# Design review: a helical minibinder against a bacterial thioredoxin-like protein

An arginine set between two closely spaced cysteines marked the site on the target, a bacterial thioredoxin-like fold domain-containing protein. The binder was a three-helix miniprotein of 70 residues.

Target sequence: MKKAVDILVIGTEPPCPRCDLLGLLLQQEAPEGGNWVLRHCAFDAPEAVQLGTALRCRIGTAGHVASAADIHMDREEVYRLAAGPSGKVALRPADRWSPELDRALEPCRLAAPAAGFLMTPVLVIDGRVVHHGNVPQRESIAALLRKELRGAGF

Starting binder: SRLIEIAEEVASFYQEFFLPEGGLEGMSDEEIIEMLLKIYKVTEEEYEILRKELLERFKKYKEREKRWKQ

A model of the two together, with the target as the first chain:
Amino acid sequence: MKKAVDILVIGTEPPCPRCDLLGLLLQQEAPEGGNWVLRHCAFDAPEAVQLGTALRCRIGTAGHVASAADIHMDREEVYRLAAGPSGKVALRPADRWSPELDRALEPCRLAAPAAGFLMTPVLVIDGRVVHHGNVPQRESIAALLRKELRGAGF
Amino acid sequence: SRLIEIAEEVASFYQEFFLPEGGLEGMSDEEIIEMLLKIYKVTEEEYEILRKELLERFKKYKEREKRWKQ
């Protein structure tokens, strides 16, 4: 029997730029009509909390990590990078992402494990965390999916 | 609608970058809303609609933070 591969992106609701982009790239790189399902949930949803508990960590945002690790995050600069040009609303949250945004959040990503966190976005495939903390390059996502979907008749 | 899209975008920024509230010590929710809406060119009427909506969302997120930390 072949079960669908479960792909879960853990982020915020409504989706933040980074978790929306990760979901978009996963949708684009996974084969259309393949035996997989893509889901999204907030870091505080019961499923995400249960996963964190099982891993003896918390799943949280860059803001949670910055607070817990006492890292100065220039929140005005982070907001400026995500907000973009004045007066425009993005077509989707993914449009607000840039490499500069992830670079600005890198200190939080690096500190998260020592602070007891998996930082969003968190990518979970069949209950296993396979990536967390930033948006990987498309090529890395494609390679990850080929590895993880190999046994699902992909 | 435009106002719903703005509110959702601001709510996502608030949740990812500005919670927990300790990261914005000394600012009221209304001051936070004013800062986050600064880049949007909204009328006074639109601002009031967004302020009310965002205050309600922020209240829910802060209540969620208390439960999540327990």

All structures and outcomes were computed, and the rankings express modelled interface quality that no experiment has checked. Each step mutated the template, meaning the best design up to that point. Mutated residues belong to the binder, and the partners they touched belong to the target.

## 1. Phe13→Tyr/Phe17→Arg

In helix 1, Phe13 lay against the target's Pro17, Tyr79 and Ala82, while Phe17 rested on Val78, Leu101 and Leu105 and hydrogen-bonded through its backbone to Arg75. The variant ranked far worse and could not be placed reliably on the target. Forcing a charge into a hydrophobic patch was the likelier cause, although the tyrosine may have contributed.

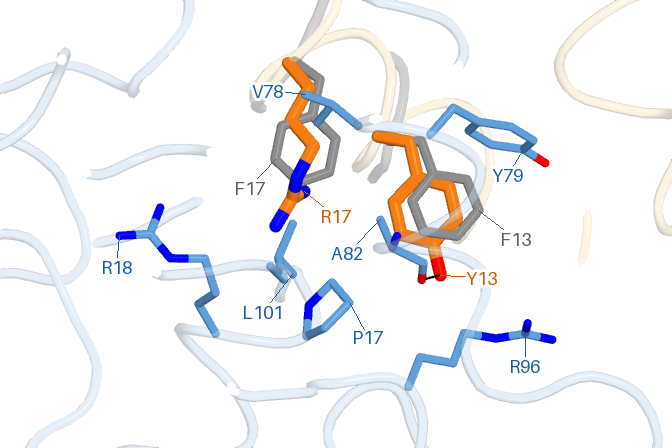
Phe13→Tyr/Phe17→Arg near target Pro17, Val78, Tyr79 and Leu101, with old side chains in gray, new ones in orange and target residues in blue. Throughout, dashed lines are the polar contacts of just the one model drawn; the description keeps to bonds found in a majority of the models.

## 2. Glu8→Trp

Glu8, in helix 1, leaned on the target's loop residue Pro14. With tryptophan there, the ranking hardly moved and the template was kept. The indole touched the same proline and found no further partner, suggesting that extra bulk had little to offer.

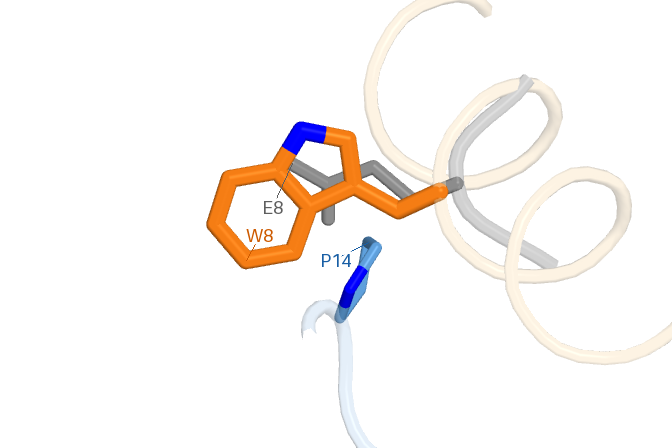
Glu8→Trp beside target Pro14.

## 3. Glu16→Pro/Ile39→Glu

Glu16 of helix 1 touched the target's Cys16, formed a salt bridge with Arg18 and made backbone hydrogen bonds to Thr61 and Gly63. Ile39 of helix 2 sat against Ala83 and Ser86. The modelled interface deteriorated severely, leaving no trustworthy pose. Proline removes both a charge and a backbone NH, while glutamate suits a nonpolar contact poorly, so either could have been responsible.

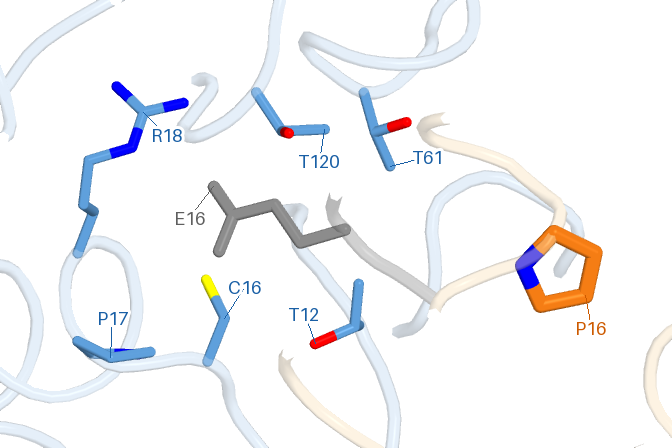
Glu16→Pro overlaid on the template's pose, with target Cys16, Arg18 and Thr61.

## 4. Gly23→His/Met35→Ile

Gly23, in a loop, only grazed the target's Arg75, and Met35 of helix 2 just reached Glu76 and Tyr79. The pair ranked level with the template and was not retained. His23 met Ser67 and Ile35 settled on Tyr79, while the binder's Phe17 lost Leu101. These shifts may have cancelled out or simply mattered little.

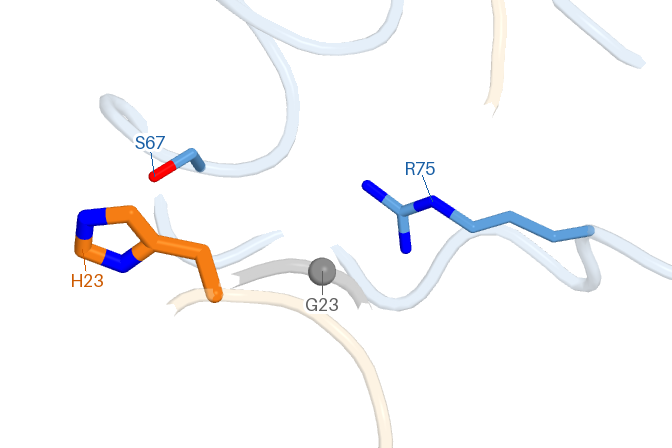
Gly23→His with target Ser67 and Arg75.

## 5. Ser12→Trp/Pro20→Asp

Within helix 1, Ser12 skimmed the target from Pro14 to Pro17, and Pro20 rested on His64 and Ser67. Together the mutations were expected neither to help nor to hurt, so the template stood. Trp12 covered Cys16, Pro17 and Ala82, and Asp20 touched Gly63 and hydrogen-bonded to Ser67. Other contacts came and went, and a gain at one position could have hidden a cost at the other.

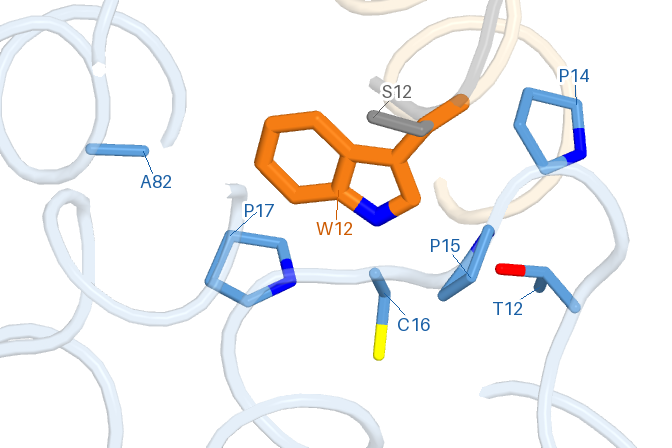
Ser12→Trp among target Pro14, Cys16, Pro17 and Ala82.

## 6. Glu5→Met/Leu36→Ile

Glu5, early in helix 1, had no stable partner. Leu36 of helix 2 lay against the target's Tyr79 and hydrogen-bonded to it through the backbone. This variant ranked better and became the template. Ile36 preserved both interactions, Met5 reached Val89, and the binder's Met35 gained contact with Glu76. Added packing or the removal of an unpaired acid may have helped, but neither mutation was tested alone.

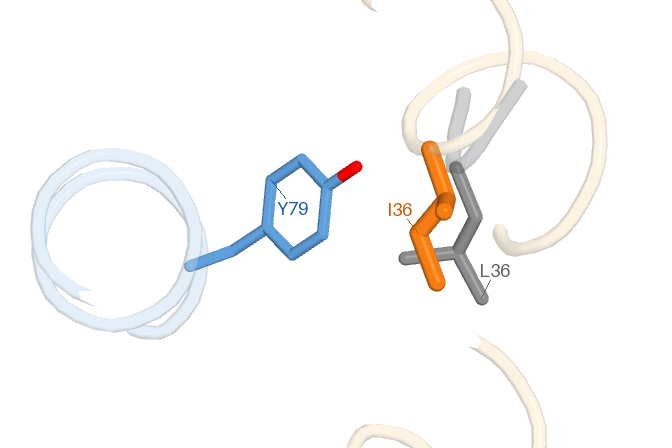
Leu36→Ile next to target Tyr79.

## 7. Phe17→Pro/Trp68→Tyr

Phe17 now occupied the target patch of Val78, Ala82, Leu101 and Leu105. In helix 3, Trp68 spanned Phe43, Asp44, Arg58 and His64. The double mutant ranked worse. The new proline kept only Val78 and lost the backbone bond to Arg75, while Tyr68 gave up Asp44 but hydrogen-bonded to the backbone of Ile59. A poorly filled patch and a strained helix were plausible causes, though the smaller ring at position 68 could have shared the blame.

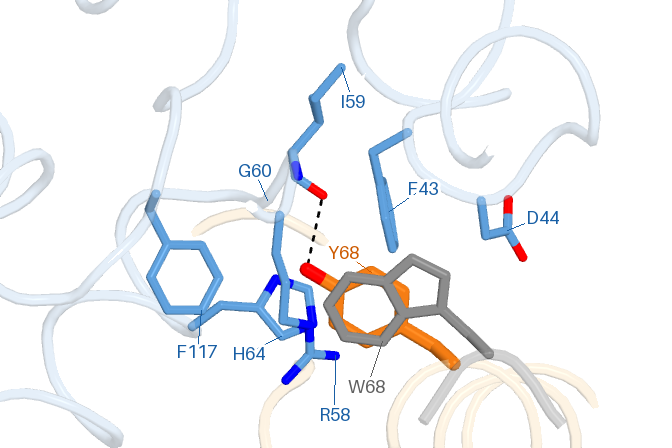
Trp68→Tyr with target Phe43, Asp44, Arg58, Ile59 and His64.

## 8. Pro20→Leu/Met35→Glu

Pro20 contacted the target's His64 and Ser67, and Met35 contacted Glu76. Replacing both was expected to hurt. Leu20 merely brushed the proline's partners, and Glu35 left Glu76 for a faint contact with Tyr79. The compact proline may have fitted more snugly, and the two glutamates may have repelled each other.

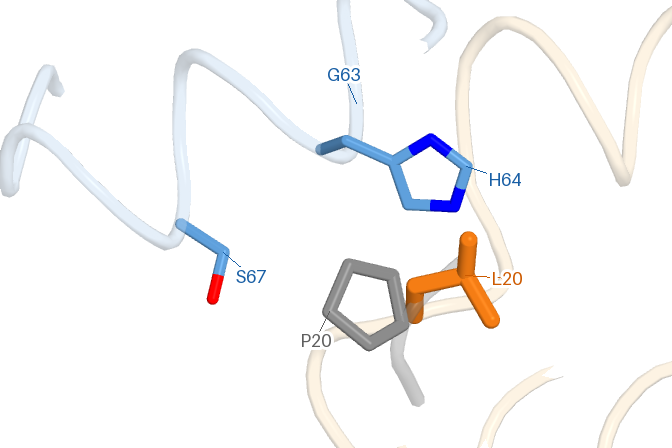
Pro20→Leu facing target Gly63, His64 and Ser67.

## 9. Glu9→Tyr/Tyr40→Met

Glu9 of helix 1 formed a salt bridge with the target's Arg96, while the loop residue Tyr40 lay at the fringe of Tyr79 and Arg96. The modelled interface deteriorated. Tyr9 still touched Arg96 and hydrogen-bonded to the backbone of Ala82, but the charge pair was gone, and the binder's Phe13 slipped off Pro17 and Ala83. The missing salt bridge was a reasonable suspect, although Met40 could not be cleared.

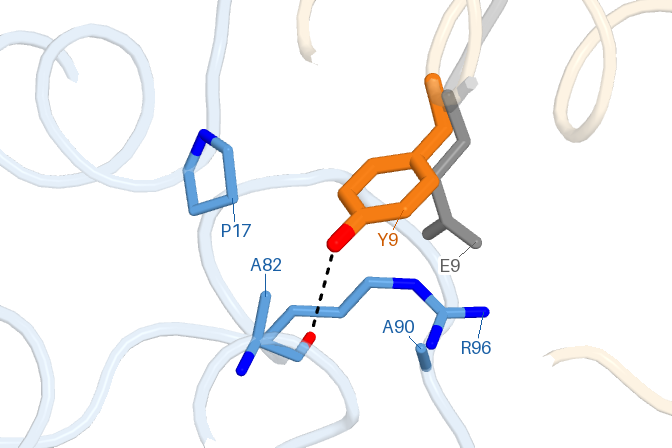
Glu9→Tyr with target Pro17, Ala82, Ala90 and Arg96.

## 10. Glu16→Ile

Glu16, the salt-bridge partner of the target's Arg18, was here mutated alone. The result ranked below the template. Ile16 packed against Thr12, Cys16 and Thr61 and kept the backbone bond to Gly63, but lost the salt bridge and the hydrogen bond to Thr61. Nonpolar packing apparently could not replace those polar interactions, a reading consistent with step 3.

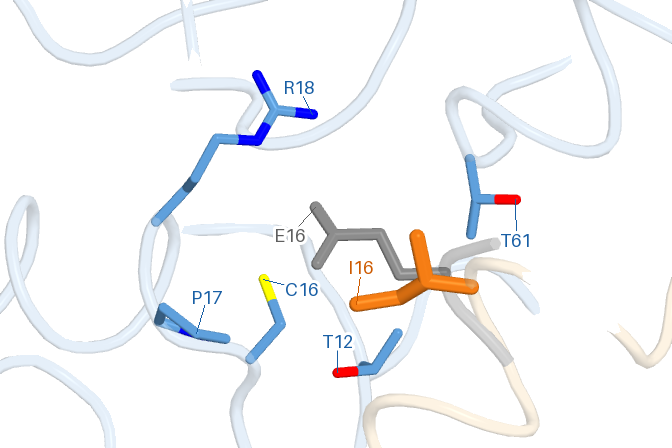
Glu16→Ile among target Thr12, Cys16, Arg18 and Thr61.

## 11. Met5→Arg/Glu8→Arg

Met5 sat on the target's Val89, and Glu8 on Pro14. With arginine at both positions the modelled interface improved, and both were carried forward. Arg8 stayed on Pro14, Arg5 only grazed Val89 and Ala90, and the binder's Gln15 regained Thr12. These contacts did not readily explain the gain. A positive charge near the target's Glu13 was one possibility.

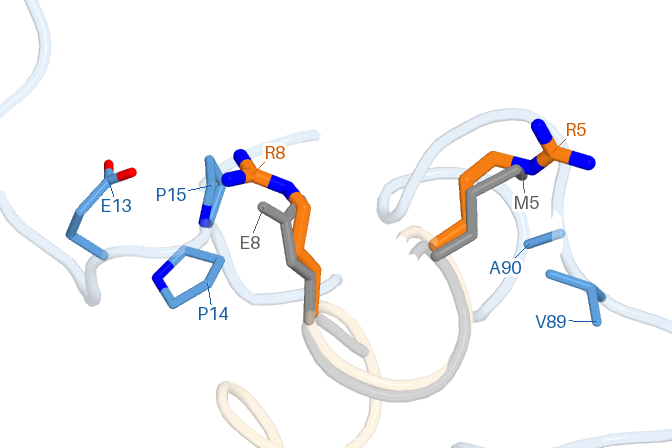
Met5→Arg/Glu8→Arg with target Glu13, Pro14, Val89 and Ala90.

## 12. Gln15→His/Arg57→Gln

Gln15 of helix 1 touched the target's Thr12, hydrogen-bonded to the backbone of Glu13 and used its own backbone to bond with Thr61. Arg57 of helix 3 scarcely reached Pro14. The variant ranked worse. His15 traded the glutamine's interactions for contact with Phe43, and Gln57 had no lasting partner. The lost hydrogen bonds offered the simplest explanation, though the mutations were not separated.

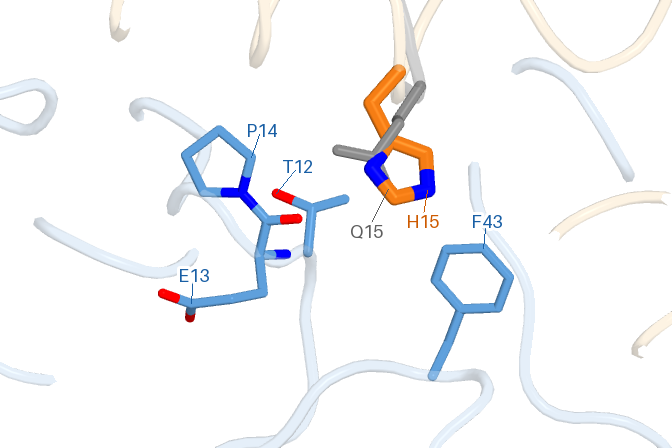
Gln15→His near target Thr12, Glu13, Pro14 and Phe43.

## 13. Met35→Ile

Met35 rested against the target's Glu76. Isoleucine left the ranking essentially unchanged and was not adopted. It made no persistent contact, and the binder's Ile36, Ile39 and Trp68 also shed interactions. As in step 4, the choice between these hydrophobic residues seemed to matter little.

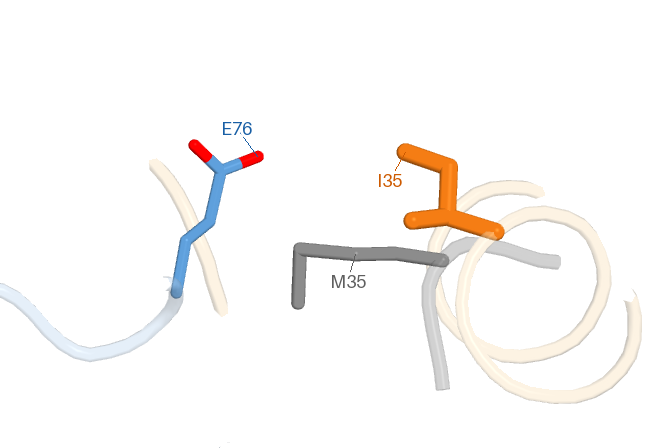
Met35→Ile beside target Glu76.

## 14. Phe18→Ile

Phe18 of helix 1 lay along the target's Arg75. This mutation was expected to help, and it entered the template. Ile18 packed against Tyr79 instead, while the binder's Glu16, Phe17 and Pro20 picked up Thr61, Met73 and Gly63, respectively. The smaller side chain may have let this stretch of helix seat more closely, outweighing contacts lost by the binder's Phe13 and Gln15.

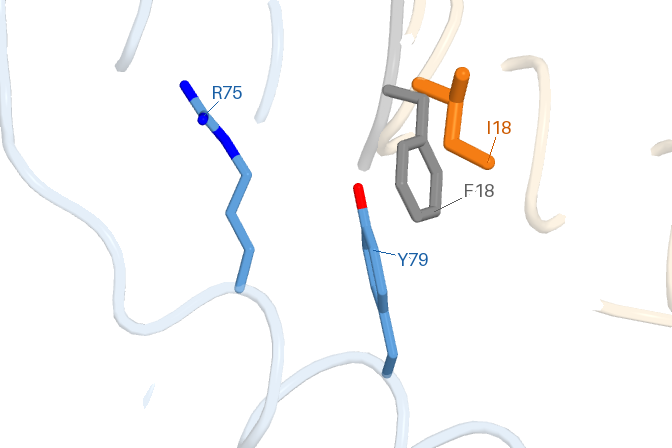
Phe18→Ile with target Arg75 and Tyr79.

## 15. Phe17→Leu/Arg64→Lys

Phe17 nestled among the target's Met73, Val78 and Leu105, and Arg64 of helix 3 paired with Asp44. The modelled interface held steady, and the template was retained. Lys64 preserved the salt bridge, while Leu17 touched only Val78. Both mutations kept the chemical character of their positions, which may explain why they were tolerated.

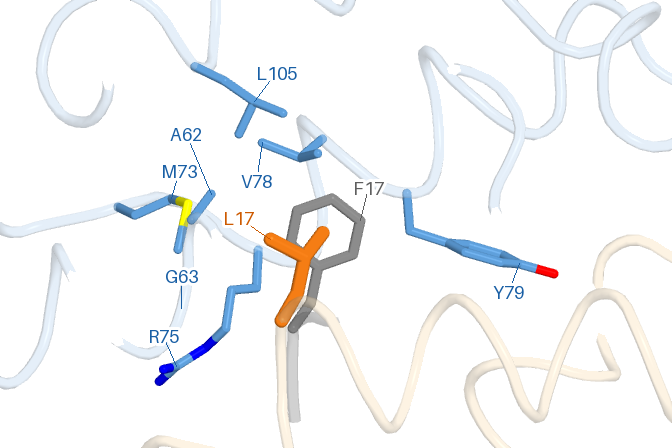
Phe17→Leu among target Met73, Arg75, Val78 and Leu105.

## 16. Lys41→Glu/Glu65→Tyr

The loop residue Lys41 touched the target's Gly87, and Glu65 of helix 3 both packed against and hydrogen-bonded to His64. Changing the two gave a worse ranking. Each new residue kept its neighbour, but Tyr65 made no hydrogen bond. That loss may have been the cost, as may the charge reversal at position 41.

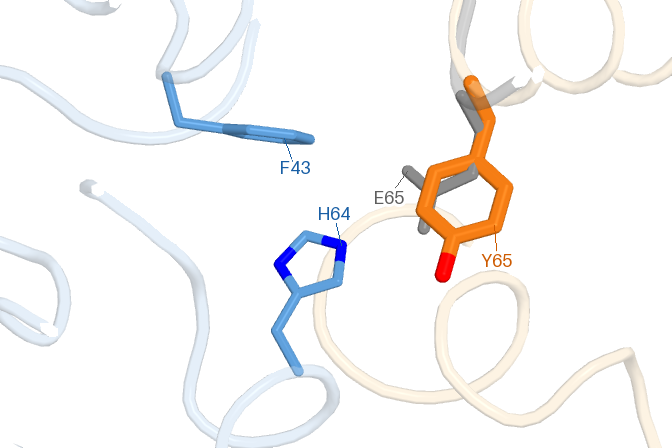
Glu65→Tyr near target Phe43 and His64.

## 17. Pro20→Asp

Pro20 now sat against the target's Gly63 and His64. Introduced alone, aspartate ranked far worse. It kept both contacts and added a hydrogen bond to Ser67, so the contacts did not account for the drop. The same mutation had been tolerated in step 5, perhaps because Trp12 compensated or because the earlier template sat differently.

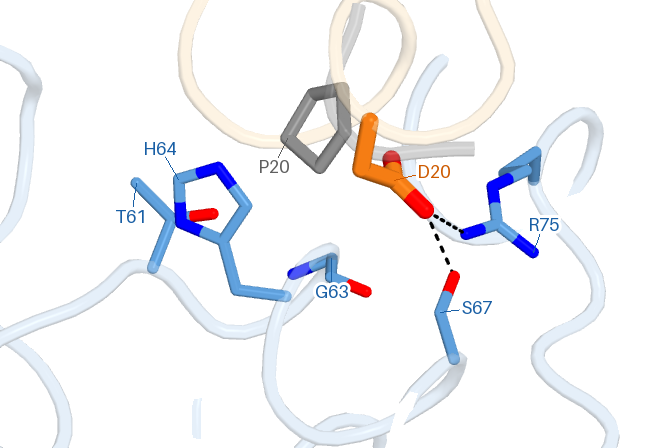
Pro20→Asp facing target Gly63, His64 and Ser67.

## What the target wants from a binder

The best design came from step 14. It carried Glu5→Arg/Glu8→Arg/Phe18→Ile/Leu36→Ile, ranked far better than the start and had a confidently predicted interface.

Final binder: SRLIRIAREVASFYQEFILPEGGLEGMSDEEIIEMILKIYKVTEEEYEILRKELLERFKKYKEREKRWKQ

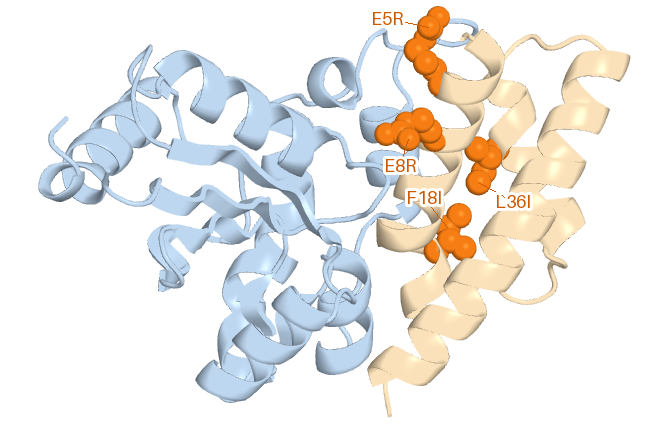
The final complex, with the target in pale blue, the binder in pale orange and side chains that differ from the start as orange spheres.

Helix 1 carried most of the modelled interface. The predictions favored glutamate at binder position 16, facing the target's Arg18, along with isoleucine at 18 against Tyr79 and proline at 20 against Gly63 and His64. Single mutations supported each of these preferences.

On the less direct evidence of paired mutations, they favored hydrophobic residues at 13 and 17 (phenylalanine at both, or leucine at 17), glutamate at 9 for Arg96, and glutamine at 15 for the backbone of Glu13. Arginines at 5 and 8 and isoleucine at 36 belonged to favorable pairs. In helix 3, the preferred arrangement was a positive charge at 64 for Asp44, glutamate at 65 for His64, and tryptophan at 68 across Phe43 and Arg58.

The predictions argued against variants with arginine or proline at 17, against aspartate alone at 20, and against trading salt bridges or hydrogen bonds for bulk. Extra contacts did not by themselves signal stronger predicted binding.